# Designing a nanobody against a YolD-like protein

The target is a YolD-like family protein from Bacillota, possibly a single domain of it. The modelled binding site combines a helical face with neighbouring loops and strands, and offers hydrophobic, polar and charged groups. All structures and binding effects described here are computational estimates that only experiments could confirm.

Target sequence: MKEEDRGMKKWAPYKSLIEQGAALNKLRYQKNKIEKPKISNERAEEINSILSFYDNETLAIKYFKDGYLYWIEGKLDKIDPLFKCLEINKHTIAFKDIIEVIKK

Starting nanobody: EVQLAESGGGLVEPGGSLRLSCAASGRPISFYVLGWGRQAPGKQRELVATIDPKGIPTYVDSVKGRFTISRDNAKNTVYLQMNSLKPEDTAVYYCNARLLVSRSADNESWGQGTQVTVSS

Residues are numbered sequentially along each chain, rather than by an antibody scheme. Each round mutates the parent, the best design so far. Mutations always refer to the binder, and its partners are identified as target residues.

## Round 1

Leu99Arg changes a CDR3 residue that packs against target Asn48. The variant outperforms the starting design in silico and becomes the parent. Arginine keeps that packing and adds a salt bridge to target Glu45, which probably explains the gain.

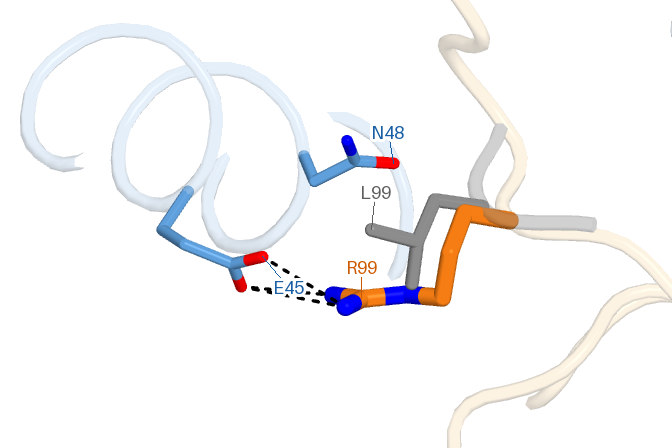
Leu99Arg beside target Glu45 and Asn48, with the old side chain gray, the new one orange and target residues blue. Throughout, dashed lines are the polar contacts of just the one model drawn; some don't hold up in repeat predictions, and the text doesn't count them.

## Round 2

Thr58Tyr, Leu100Ser and Glu108Asp are combined. Thr58 in CDR2 rests on target Leu82, and Glu108 in CDR3 grazes target Lys84. Leu100 packs against target Leu51, Ile79, Pro81 and Phe95, while its backbone hydrogen-bonds to Asn48.

The set is predicted to be strongly deleterious, and no reliable binding mode emerges. Small, polar serine probably cannot fill leucine's hydrophobic pocket, although the other mutations may contribute.

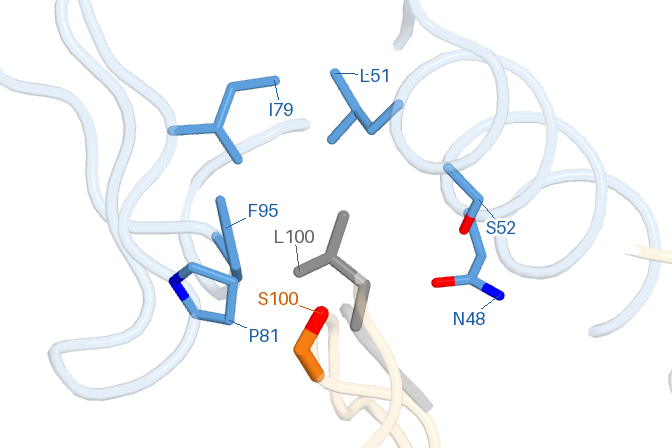
Leu100Ser with target Asn48, Leu51, Ile79, Pro81 and Phe95.

## Round 3

Arg103Leu accompanies Glu108Asn. Arg103 in CDR3 lies against target Ile39 and hydrogen-bonds to the backbone of Lys96 and Ile98, close to the like-charged Lys36. Glu108 only brushes target Lys84.

The modelled interface deteriorates sharply, leaving the nanobody's placement uncertain. Leucine's side chain cannot donate hydrogen bonds, a plausible but unisolated cause.

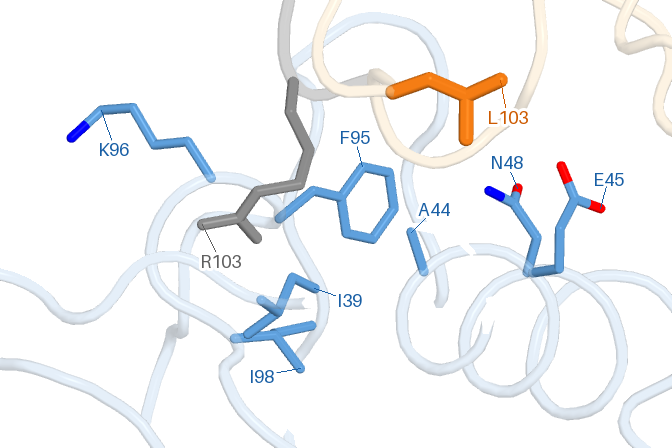
Arg103Leu, laid onto the parent's pose, near target Ile39, Lys96 and Ile98.

## Round 4

This round makes Phe31Tyr, Arg99Thr and Leu100Ile. Phe31 in CDR1 packs on target Phe53, Arg99 pairs with target Glu45, and Leu100 fills the hydrophobic pocket.

The variant underperforms in silico. Tyr31 retains its contact, but Thr99 loses the salt bridge, and Ile100 no longer reaches target Ile79 or Pro81. Binder Arg98 also loses its hydrogen bond to target Pro81. Given round 1, the missing salt bridge is a likely contributor.

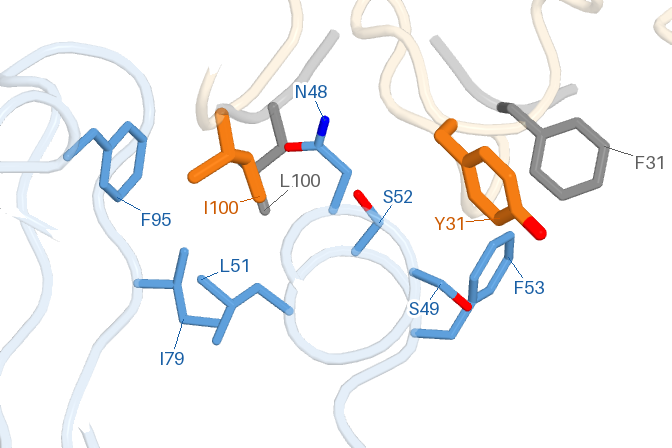
Leu100Ile and Phe31Tyr with target Leu51, Phe53, Ile79 and Phe95.

## Round 5

Arg99His alters the partner of target Glu45. Val101Asp replaces a CDR3 residue that packs on target Ile47 and Phe95 and hydrogen-bonds through its backbone to Asn48.

Together they are expected to hurt badly, and the model cannot settle on a complex. Aspartate would put a charge against a hydrophobic surface, while shorter, mostly neutral histidine is a poor partner for glutamate. Either could be responsible.

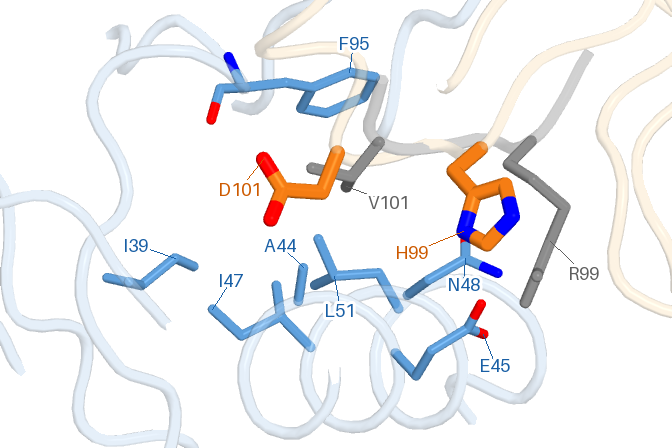
Val101Asp and Arg99His near target Glu45, Ile47, Asn48 and Phe95.

## Round 6

Thr58Ser trims the side chain resting on target Leu82, and Leu100Ile reshapes the one in the pocket. The pair is predicted to be neutral, and the parent stays.

Ser58 only skims target Leu82, and Ile100 keeps target Leu51 and Phe95 while losing Ile79 and Pro81. New contacts may compensate, including binder Val33 on target Pro81 and a salt bridge from binder Glu108 to target Lys84.

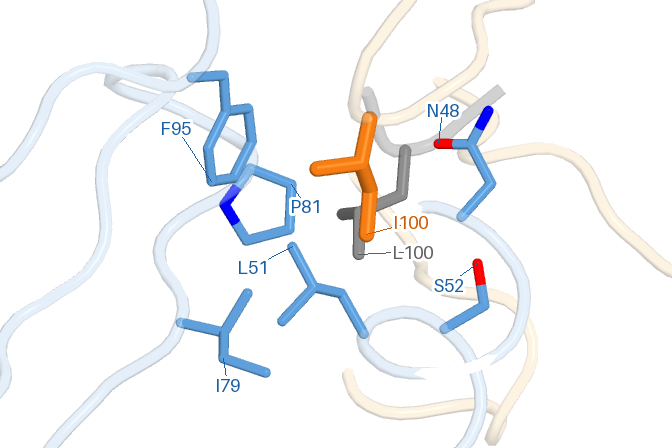
Leu100Ile with target Leu51, Ile79, Pro81 and Phe95.

## Round 7

Tyr59Gln replaces a CDR2 residue in marginal contact with target Leu82. The change is predicted to be tolerated, with no gain to carry forward. Glutamine makes equally slight contact, suggesting that the aromatic ring contributes little.

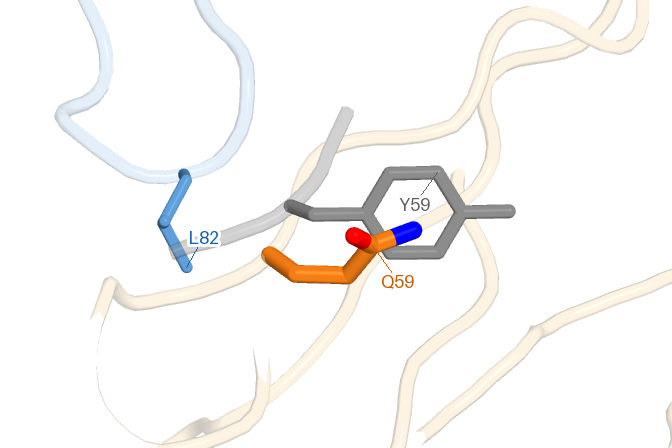
Tyr59Gln beside target Leu82.

## Round 8

Pro53Asp changes a CDR2 residue that packs against target Phe53. This single mutation is predicted to be severely damaging, with no dependable pose remaining. A carboxylate is probably costly to bury against an aromatic ring.

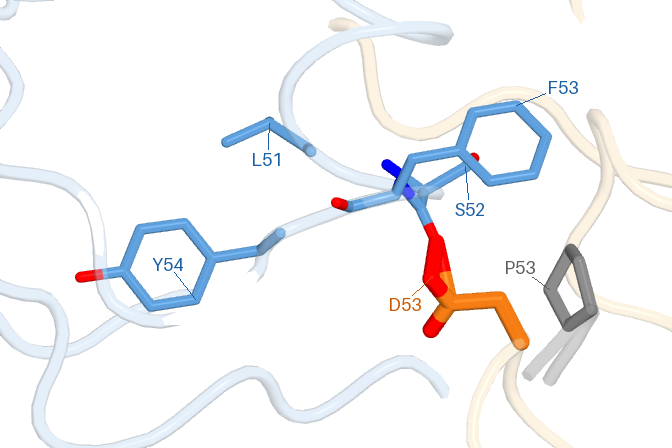
Pro53Asp near target Ser52, Phe53 and Tyr54.

## Round 9

Tyr59Arg, Leu100Ile and Arg103Lys alter, respectively, the light touch on target Leu82, the pocket residue, and the hydrogen bonding to the backbone of target Lys96 and Ile98.

The modelled interface deteriorates. Arg59 has no stable partner, Ile100 again covers less of the pocket, and Lys103 loses the hydrogen bonds, merely brushing target Ile39 and Asn41. Since Leu100Ile is part of a neutral pair in round 6, suspicion falls mainly on lysine, which keeps arginine's charge but lacks its broad hydrogen-bonding group.

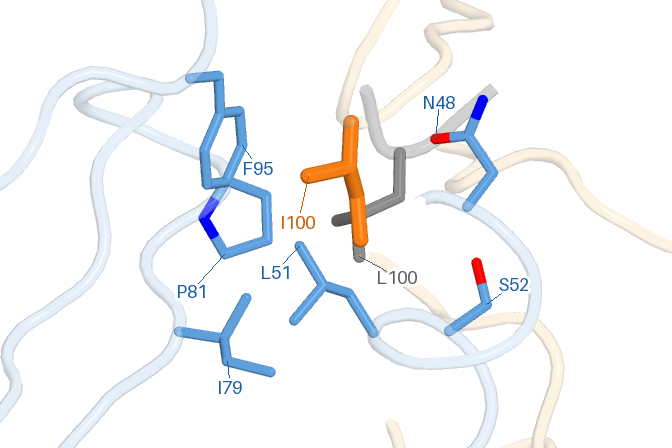
Leu100Ile among target Asn48, Leu51, Pro81 and Phe95.

## Round 10

Leu100Glu changes the pocket residue, and Glu108Asp shortens the side chain near target Lys84. The variant greatly underperforms in silico and has no well-defined pose. Burying glutamate among hydrophobic residues is the likeliest problem, though Glu108Asp, also present in round 2, cannot be cleared.

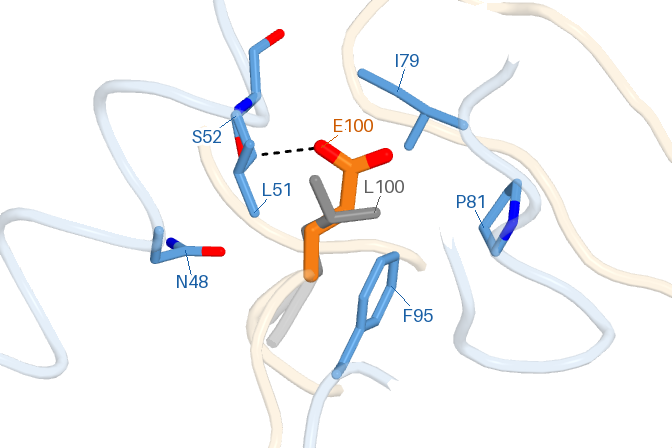
Leu100Glu with target Leu51, Ile79, Pro81 and Phe95.

## Round 11

Pro53Val, Thr58Asn and Val101Ile are introduced together. Pro53 contacts target Phe53, Thr58 target Leu82, and Val101 target Ile47 and Phe95.

The combination is predicted to be beneficial and becomes the parent. Val53 adds packing on target Ser52, Asn58 retains target Leu82, and Ile101 extends its packing to target Asn48 and Leu51. Fuller nonpolar coverage of the helix may explain the gain, but no mutation can be credited alone. Val53 also suggests that round 8 reflects aspartate's chemistry more than a need for proline.

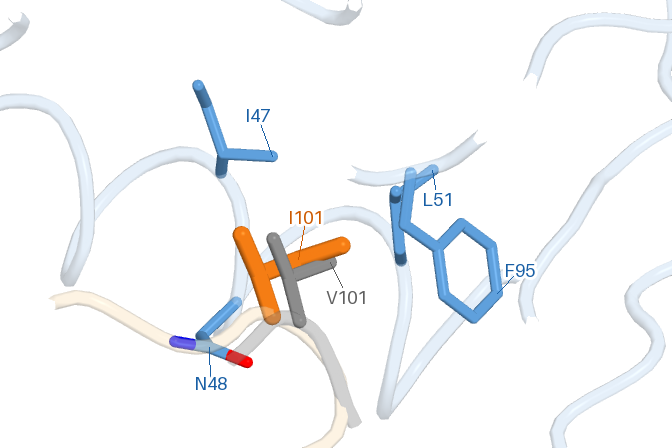
Val101Ile against target Ile47, Asn48, Leu51 and Phe95.

## Round 12

Leu100Val and Ile101Gln change the adjacent residues covering target Leu51 and Phe95, while Glu108Tyr replaces the faint contact with target Lys84.

The set is expected to hurt considerably, and no convincing complex forms in the model. Shortening one hydrophobic side chain and making its neighbour polar probably undermines the central packing. The role of Tyr108 is unresolved.

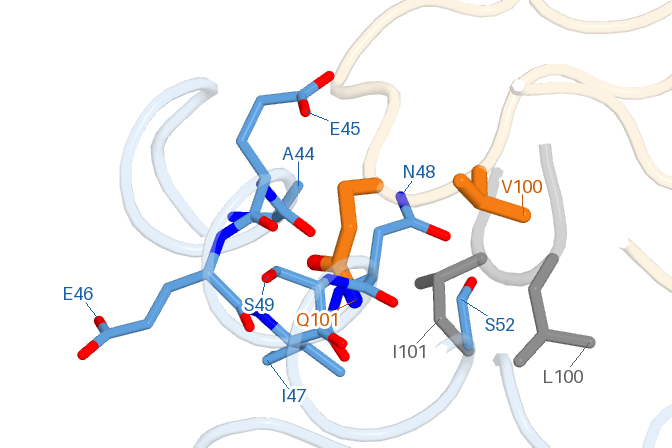
Leu100Val and Ile101Gln, laid onto the parent's pose, near target Ile47, Asn48 and Ser52.

## Round 13

Tyr59Trp is paired with Arg98Asn. Tyr59 grazes target Leu82. Arg98 in CDR3 hydrogen-bonds to the backbone of target Pro81 and packs on Lys84 despite their like charges.

The pair is predicted to be deleterious. Trp59 remains peripheral, Asn98 loses the hydrogen bond, and Ile101 loses target Leu51. Binder Asn58 and Glu108 gain polar contacts with target Asp80 and Lys84, apparently too little to compensate. Arginine's reach may matter, though round 6 loses the same hydrogen bond without a net penalty.

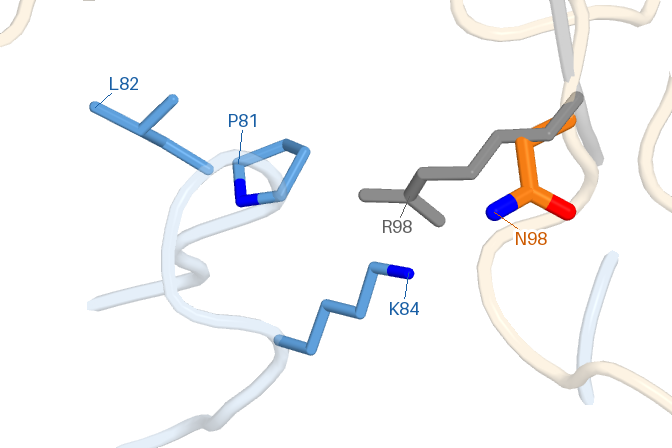
Arg98Asn near target Pro81, Leu82 and Lys84.

## Round 14

Tyr32Leu changes a CDR1 residue without a stable target contact. Arg103Tyr replaces an arginine that, in the current parent, packs on target Asn41 and Ala44 and forms a salt bridge with Glu45.

The modelled interface improves greatly, and both mutations are carried forward. Tyr103 packs on target Ile39 and Ala44 and hydrogen-bonds to the backbone of Ile98. Leu32 makes no steady contact, and Ile101 loses packing on target Ile47, Asn48 and Leu51. Tyrosine may suit this spot by combining a nonpolar ring with a hydrogen-bond donor, but an indirect effect of Leu32 remains possible.

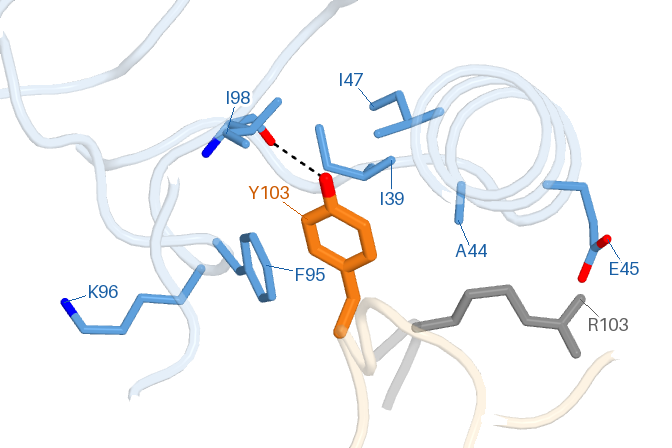
Arg103Tyr with target Ile39, Ala44, Glu45 and Ile98.

## Round 15

Ser30Arg in CDR1 joins Ser102Ile and Asn107Asp in CDR3. None of the original residues touches the target consistently. The set is predicted to be neutral and is not retained. The replacements also find no partners, and shifts elsewhere appear to cancel, with more packing on target Pro81 and Leu82 but less contact with Ser52 and Asn48.

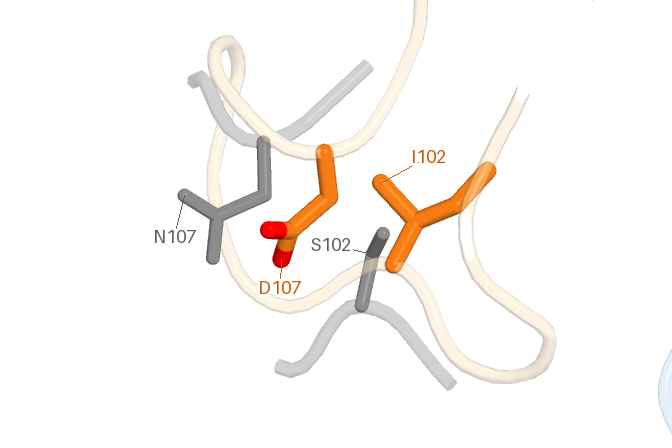
Ser102Ile and Asn107Asp, with no target residue near enough to be drawn.

## Round 16

Ser102Ile is combined with Asp106Gly, both at CDR3 positions lacking steady target contacts. The pair is predicted to be highly damaging. Neither new residue engages the target, so contacts do not explain the result. Because Ser102Ile is part of the neutral set in round 15, glycine loosening the loop is a reasonable guess.

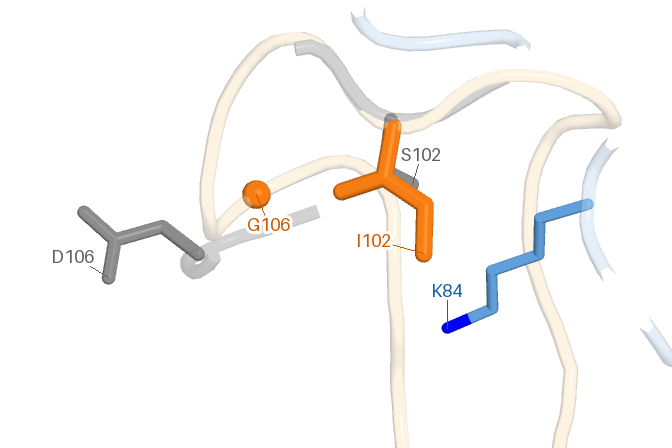
Ser102Ile and Asp106Gly with target Lys84.

## The resulting design

The best design comes from round 14 and carries Tyr32Leu, Pro53Val, Thr58Asn, Leu99Arg, Val101Ile and Arg103Tyr. It far outperforms the starting nanobody in silico, with a confidently predicted interface.

Final sequence: EVQLAESGGGLVEPGGSLRLSCAASGRPISFLVLGWGRQAPGKQRELVATIDVKGIPNYVDSVKGRFTISRDNAKNTVYLQMNSLKPEDTAVYYCNARRLISYSADNESWGQGTQVTVSS

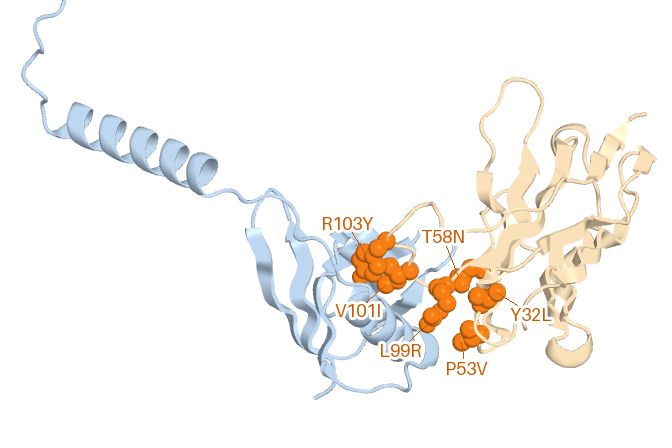
The final complex, with the target pale blue, the binder pale orange and side chains differing from the start as orange spheres.

## What the target wants from a binder

The predictions favor a hydrophobic CDR3 centre. Leu100 fills the pocket formed by target Leu51, Ile79, Pro81 and Phe95, Ile101 covers target Phe95, and both backbones hydrogen-bond to target Asn48. Around this centre, the models favor long side chains with polar tips: Arg99 for target Glu45, Arg98 for the backbone of target Pro81, and Tyr103 for target Ile39, Ala44 and the Ile98 backbone.

Target Phe53 is covered by binder Phe31, Val53 and Lys54, with an uncharged, nonpolar residue favored at binder position 53. Binder Thr50 and Val60 cover target Leu82.

The predictions argue against aspartate at binder position 53 and, with less certainty because the mutations come in combination, against polar or acidic residues at 100 and 101, shorter side chains at 98 to 100, leucine or lysine at 103, and glycine at 106.